Side-chain swaps in a minibinder against a bacterial C_GCAxxG_C_C family protein

The target, a bacterial C_GCAxxG_C_C family protein: MKKIAKEFHQQRRGNCAQSVAYAWGQKFPGGRGVEDVFAGCGAGRAPGGLCGALHASCTLAGTAAEQSIKQSFAEKTGGHLTCKEIRAAKRVPCADCVEIAAELLENHARRS

The starting design, an 88-residue minibinder: QNFKRKAKRMMEIELIAPNGIRIRVILFDIKGKGKFDAAEVRFNKSPIVPLSSKREIVMVLETVMNVAESLKRTYGDKVKFTIRELKQ

Here is the predicted structure of the unmutated complex.
Amino acid sequence: MKKIAKEFHQQRRGNCAQSVAYAWGQKFPGGRGVEDVFAGCGAGRAPGGLCGALHASCTLAGTAAEQSIKQSFAEKTGGHLTCKEIRAAKRVPCADCVEIAAELLENHARRS
Amino acid sequence: QNFKRKAKRMMEIELIAPNGIRIRVILFDIKGKGKFDAAEVRFNKSPIVPLSSKREIVMVLETVMNVAESLKRTYGDKVKFTIRELKQ
């Protein structure tokens, strides 16, 4: 999942939220097009200015998993959840955020 | 795929949000056994995807419910989530 999301993003096929959603959607035919739901969520435009990749992961995993995914994501990004904070810190590039969020979503899906 | 012509019963689930998100799922009872055994899903303007696997139908329904919950936290009562039976 994380490699598919990173590749999609590197190919400029969509924003970081769409990259996570696309990779998730490749797990089954019914997932084709789910990334269109996240077209407006890149570049800090996700609710609360959240990292778009993190937002897609939390949305697709569901409310019960949201806080766990946010905590794990923050641990890997130096304590940051928003696009602005991550960019300002300059520690984790956007492509890595896409991989992190996609992996967290995949790990959640395996437990369900 | 002509699930509409074959189905004994159809149920539409539709999610519409103020930001332009629209998800439509139609569930079909093809075999007439009182349970849905096929579906179609469309995310926004993407192509309609037919489904005939129970696993895929369950996964799509879970996805729609998760997206709906997330959107309702942002847009409240402006999110329209409807379930209705379709007539043939």
């Amino acid at each position: 999942m994380k490699k598919i999301a990173k590749e999609f993003h590197q190919q400029r096929r969509g924003n970081c939220a769409q990259s996570v959603a696309y990779a998730w959607g490749q797990k089954f035919p019914g997932g084709r097009g789910v990334e269109d739901v996240f077209a407006g969520c890149g570049a800090g435009r996700a609710p609360g200015g959240l990292c778009g990749a993190l937002h897609a992961s939390c949305t697709l995993a569901g409310t019960a998993a949201e806080q766990s995914i946010k905590q794990s994501f923050a641990e890997k990004t130096g304590g940051h959840l928003t696009c602005k904070e991550i960019r300002a810190a300059k520690r984790v590039p956007c492509a890595d955020c896409v991989e992190i969020a996609a992996e967290l979503l995949e790990n959640h899906a395996r437990r369900s | 795929q002509n699930f509409k012509r074959k189905a004994k019963r159809m149920m539409e689930i539709e999610l519409i949000a103020p930001n332009g998100i629209r998800i439509r799922v139609i569930l079909f009872d093809i075999k007439g056994k009182g349970k849905f055994d096929a579906a179609e899903v469309r995310f926004n303007k993407s192509p309609i995807v037919p489904l005939s696997s129970k696993r895929e139908i369950v996964m799509v329904l879970e996805t729609v419910m998760n997206v709906a919950e997330s959107l309702k936290r942002t847009y409240g009562d402006k999110v329209k989530f409807t379930i209705r039976e379709l007539k043939q």

The site had two parts. Target residues F28 to V37 formed a glycine-rich stretch, met largely by hydrophobic side chains from the binder's strands and the early part of its helix. Target residues T59 to E66 offered polar partners to the later turns of that helix. All structures and changes in binding described here came from computation, and none was measured. Each variant was built on the running best, initially the starting design, and compared with it.

The first variant combined V60→I and R73→W in the binder's helix, and computed binding went down. V60 had rested against target F28 and G30, whereas the larger isoleucine only grazed G30. R73 had formed a salt bridge with target E66, and the uncharged tryptophan found no lasting partner. Either loss could have accounted for the drop.

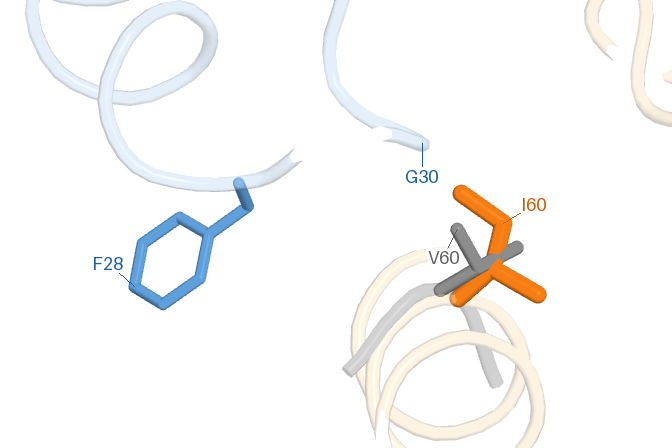
Binder V60→I beside target F28 and G30, with the old side chain in gray, the new one in orange and target residues in blue. In every panel, a dashed line is a polar contact in that particular model; a bond that most other predictions lack is treated as absent in the text.

Pairing I21→W in the second strand with N66→Y in the helix was computed to be strongly unfavorable. Binder I21 had touched target V37, while N66 had hydrogen-bonded to the backbone of target L60 and lain against G62. The variant could not be placed reliably on the target, so its contacts were unknown. One or both aromatic rings may have been too bulky.

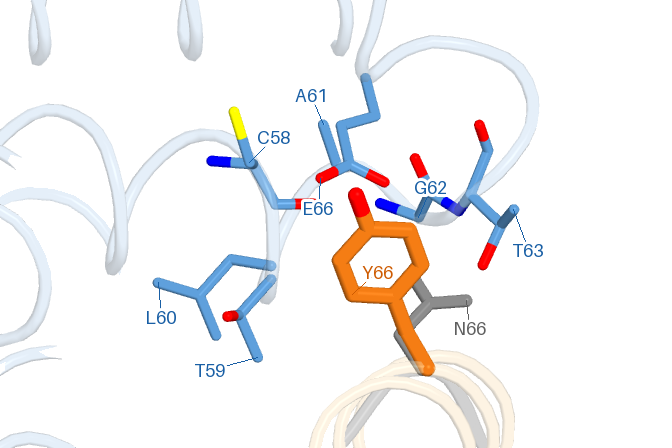
Binder N66→Y, overlaid on the earlier design's pose, with target C58 through T63 and E66.

With I23→W and N66→T, predicted affinity was much lower. Binder I23, also in the second strand, had shared target V37 with I21, so this variant likewise altered a hydrophobic contact and a backbone hydrogen bond together. Its position on the target was uncertain, and the effects of the two swaps could not be separated.

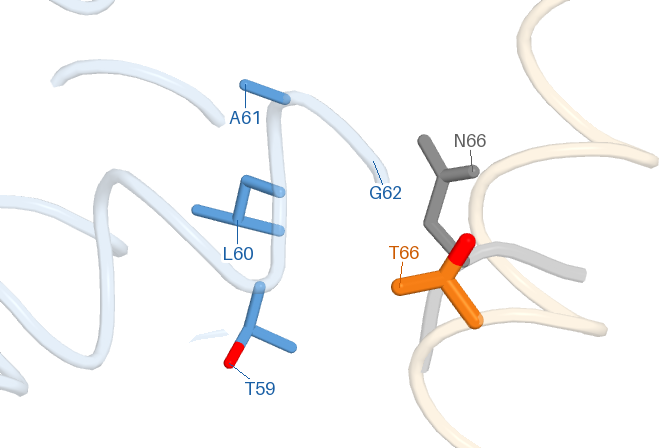
Binder N66→T, from the variant that also carried I23→W, near target T59, L60, A61 and G62.

N66→T alone was expected to hurt binding badly. The threonine stayed against target G62, but its hydrogen bond went to the backbone of T59 instead of L60. This swap was therefore enough for a large loss without I23→W. Asparagine's amide reaches farther than threonine's hydroxyl and probably suited this backbone better, and threonine's branching close to the main chain is also awkward in a helix.

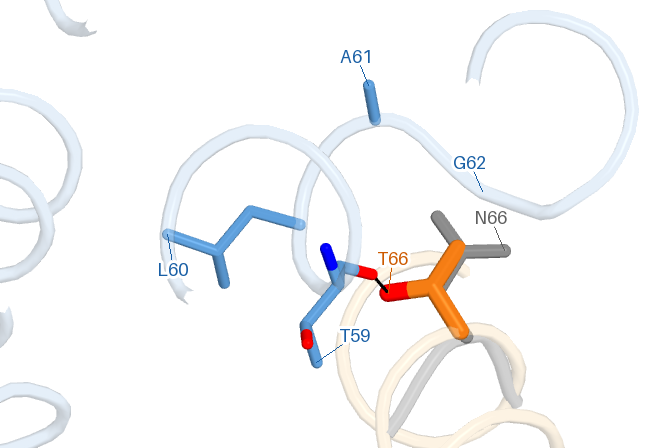
Binder N66→T as a single swap, with target T59 through G62.

The helix swap E69→D left computed binding about the same. Glutamate had hydrogen-bonded to target T63, which the shorter aspartate scarcely reached. That bond apparently contributed little, as is common where water can replace a polar partner. The running best kept E69.

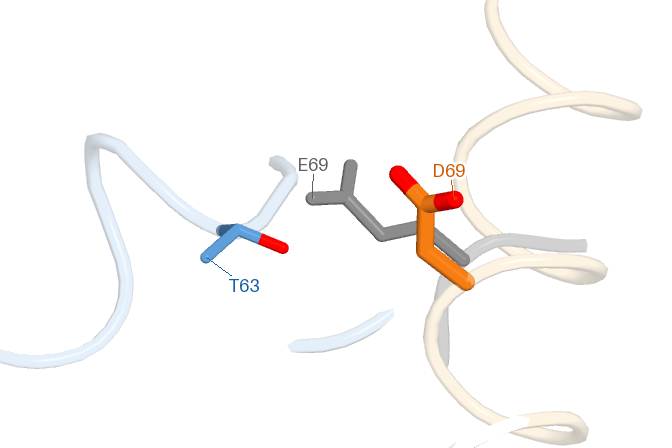
Binder E69→D next to target T63.

Farther along the helix, T74→S was computed to be neutral. Both side chains made only glancing contact with target P47, so removing a methyl group changed little at the interface. The swap was not carried forward.

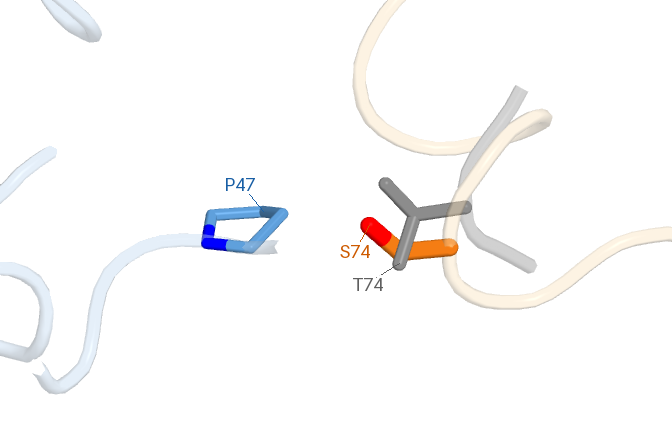
Binder T74→S next to target P47.

When N66→S was combined with R73→F, computed binding fell sharply. Serine sat against target T59 and bonded to its backbone in place of L60's. Phenylalanine traded the salt bridge with target E66 for contact with P47. Nearby, binder S70 switched its hydrogen bond from target T59 to H55, and target V37 lost binder F43 while gaining V67. The new contacts seemed a poor exchange for the old ones, though neither swap could be blamed alone.

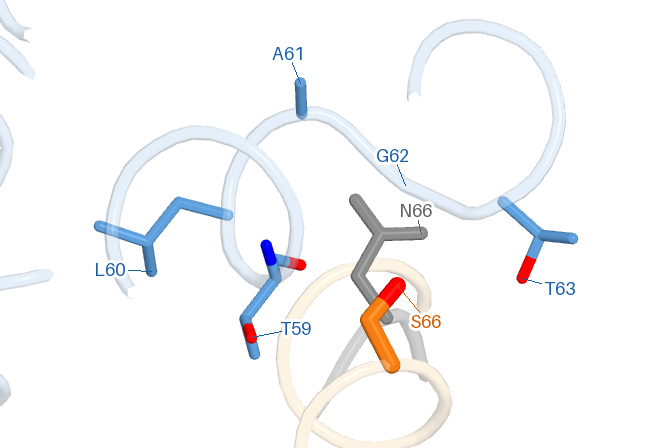
Binder N66→S with target T59 through T63.

The helix pair N66→S and S70→D gave far lower predicted affinity. Binder S70 had touched target T59 and hydrogen-bonded to it, but no trustworthy bound arrangement emerged for the variant. Losing the asparagine may have been enough, and a partly buried negative charge at position 70 could have added to the cost.

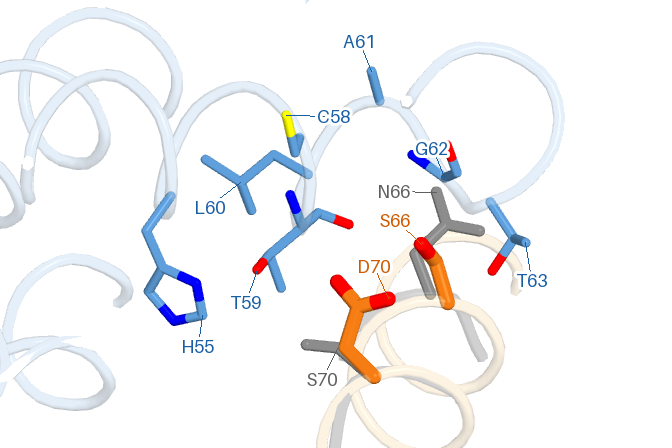
Binder N66→S and S70→D, overlaid on the earlier design's pose, with target H55 and C58 through T63.

E56→R, early in the binder's helix, was computed to be highly unfavorable. Glutamate and arginine both lay against target P29, so the contacts did not explain the result. The charge reversal may have mattered, perhaps because that stretch of the target carried its own positive charge at R32.

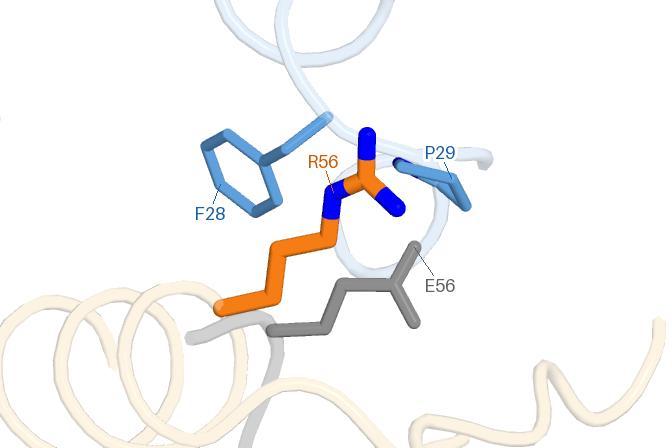
Binder E56→R beside target F28 and P29.

The single helix swap S70→W was expected to help binding, and this variant became the running best. Serine had reached only target T59. Tryptophan gave up the hydrogen bond there but spread across target V37, F38, C41, P47, H55 and T59. Binder V67 also gained contact with target V37, while N66 lost its contact with target G62. The broad indole ring appeared to fill a largely hydrophobic hollow between the two parts of the site, something neither serine nor aspartate could do.

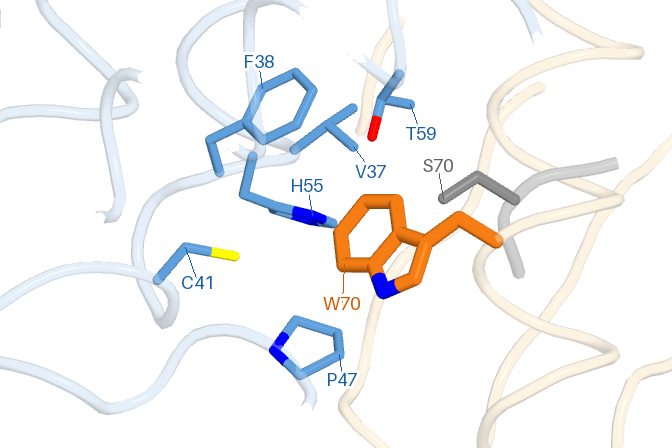
Binder S70→W among target V37, F38, C41, P47, H55 and T59.

On that background, V49→Q in the fourth strand made no appreciable difference to predicted affinity. Valine had only brushed target G30 and R32, whereas glutamine settled against both and hydrogen-bonded to the R32 backbone. The cost of stripping water from a flexible polar side chain may have cancelled the benefit. V49 stayed.

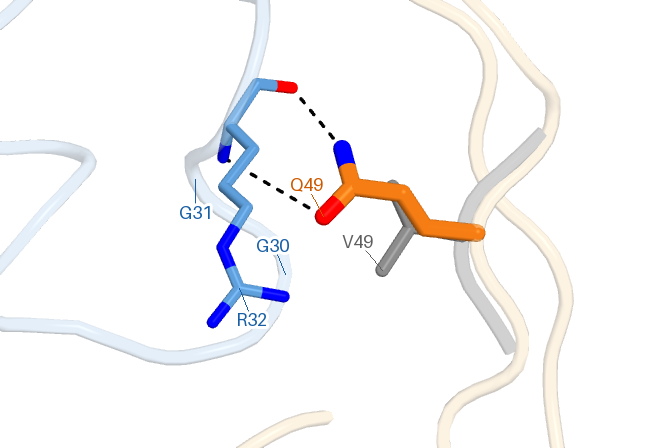
Binder V49→Q with target G30, G31 and R32.

Computed binding went down with N66→S and R73→K. In the running best, binder N66 had bonded to the backbones of both target T59 and L60, and serine kept only T59. Lysine preserved the positive charge but not the salt bridge to target E66, and binder W70 lost its contact with target T59. Even these mild swaps seemed to lack the reach or geometry of the original side chains, although their separate costs were unknown.

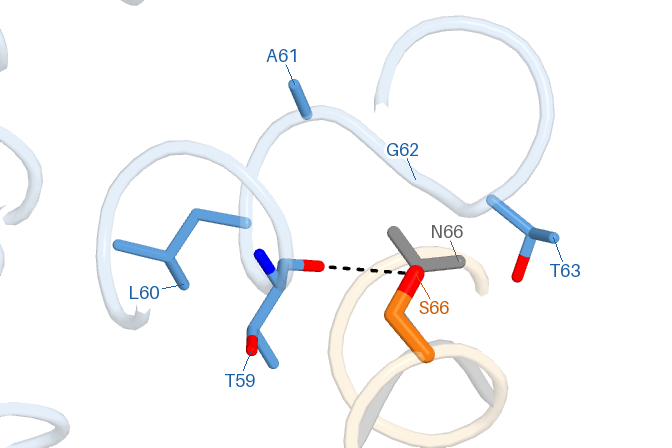
Binder N66→S, from the variant that also carried R73→K, near target T59 through T63.

N19→K in a loop and V60→A in the helix were together computed to be favorable, and both entered the running best. Binder position 19 had no stable target contact before or after, and alanine kept valine's contact with target G30. The changes lay elsewhere: binder F43 gained target R32, binder L51 gained target P29, and binder T63 formed a hydrogen bond to target W24. Binder E56, V67 and W70 lost target P29, V37 and P47, respectively. A smaller residue at 60 may have let the glycine-rich stretch settle more comfortably, which would fit the earlier loss with isoleucine, but neither swap at 60 was tested alone.

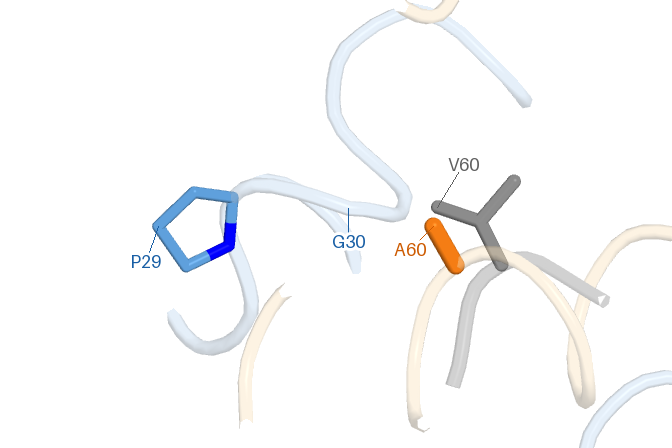
Binder V60→A beside target P29 and G30.

Predicted affinity was higher with S46→K in a loop and E62→I in the helix, and both were carried forward. Serine had hydrogen-bonded to target D36 and the backbone of G33. Lysine lay along those same residues and formed a salt bridge with target E35. Binder N44 gained a hydrogen bond to target D36, and binder T63 gained contact with target V34. Position 62 made no persistent contact in either form. Both swaps made the binder more positive, which plausibly suited the target's acidic E35 and D36, so the salt bridge could not take sole credit.

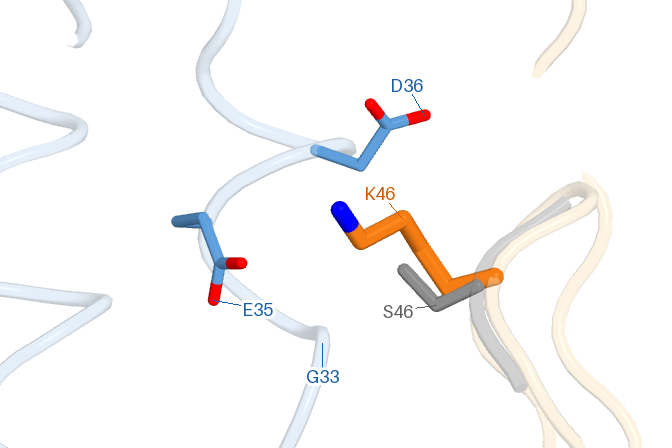
Binder S46→K with target G33, E35 and D36.

F43→L in the third strand, together with the reversal K46→S, was expected to hurt binding. Leucine still covered target G31 through V34 but fell short of V37, which phenylalanine had reached. Serine lost the salt bridge to target E35 and only skimmed R32 and G33. Binder N44 moved its hydrogen bond from target D36 to the G33 backbone. Binder I23 and L51 lost target V37 and P29, respectively, though binder V67 picked up V37. Thinner hydrophobic cover and the missing charge pair were both plausible causes, and the running best kept F43 and K46.

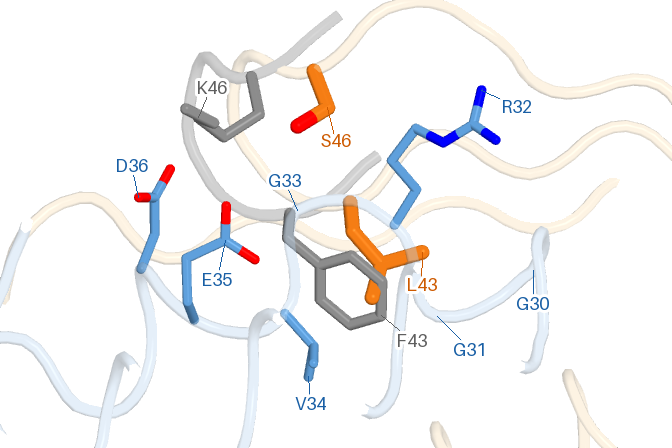
Binder F43→L and K46→S along target G30 through D36.

With T63→Y in the binder's helix, predicted affinity was lower. Threonine had hydrogen-bonded to target W24 and touched V34. Tyrosine leaned on W24 and bonded to the backbone of target P29, G30 and G31. Around it, binder V49 gained target G30, and binder E56 and M59 gained target P29. However, binder F43 lost target R32, binder M59 lost target W24, and the salt bridge from K46 to target E35 broke. The large ring probably shifted a stretch that already fitted well, and the swap was not kept.

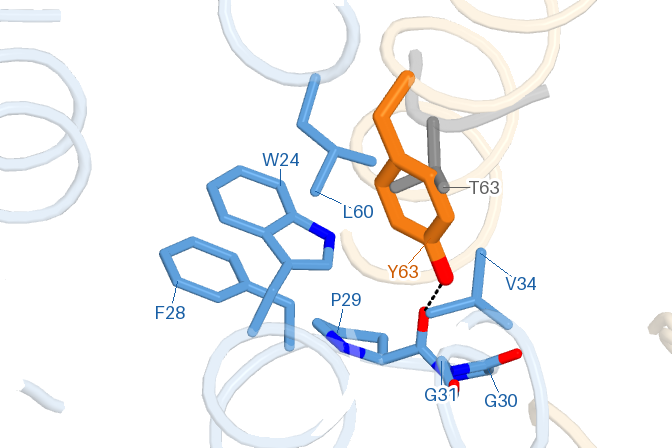
Binder T63→Y among target W24, F28, P29, G30, G31, V34 and L60.

The best design overall carried N19→K, S46→K, V60→A, E62→I and S70→W. Its computed binding was far better than that of the starting design, and its interface was predicted with confidence.

Its sequence: QNFKRKAKRMMEIELIAPKGIRIRVILFDIKGKGKFDAAEVRFNKKPIVPLSSKREIVMALITVMNVAEWLKRTYGDKVKFTIRELKQ

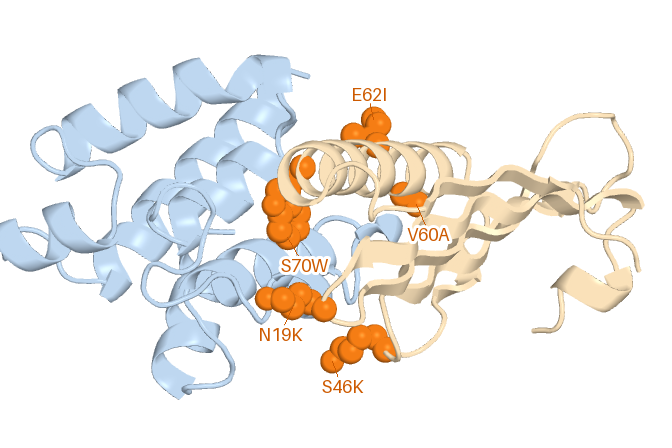
The whole final complex, with the target in pale blue, the binder in pale orange and side chains that differ from the start as orange spheres.

The predictions favored a large aromatic side chain at binder position 70, facing target V37, F38, C41, H55 and T59. Tryptophan there was the only gain traced to a single swap. They also favored asparagine at 66, within reach of the target's L60 backbone, since every variant that replaced it had lower predicted affinity. Along the glycine-rich stretch, the preferred binder offered a hydrophobic face of I21, I23, V41, F43, V49, L51 and M59, with a compact hydrogen-bonding threonine at 63. Paired swaps gave less direct support for an aromatic ring at 43, a small residue at 60, lysine at 46 toward target E35, and arginine at 73 toward target E66.

The predictions disfavored arginine at binder position 56 and tyrosine at 63 and, less certainly, tryptophan at 21 or 23 and aspartate at 70. Positions 49, 69 and 74 tolerated the swaps tried. Extra hydrogen bonds did not by themselves raise computed binding, and added bulk was favored where the target seemed to have room for it without giving up the interactions already holding the interface together.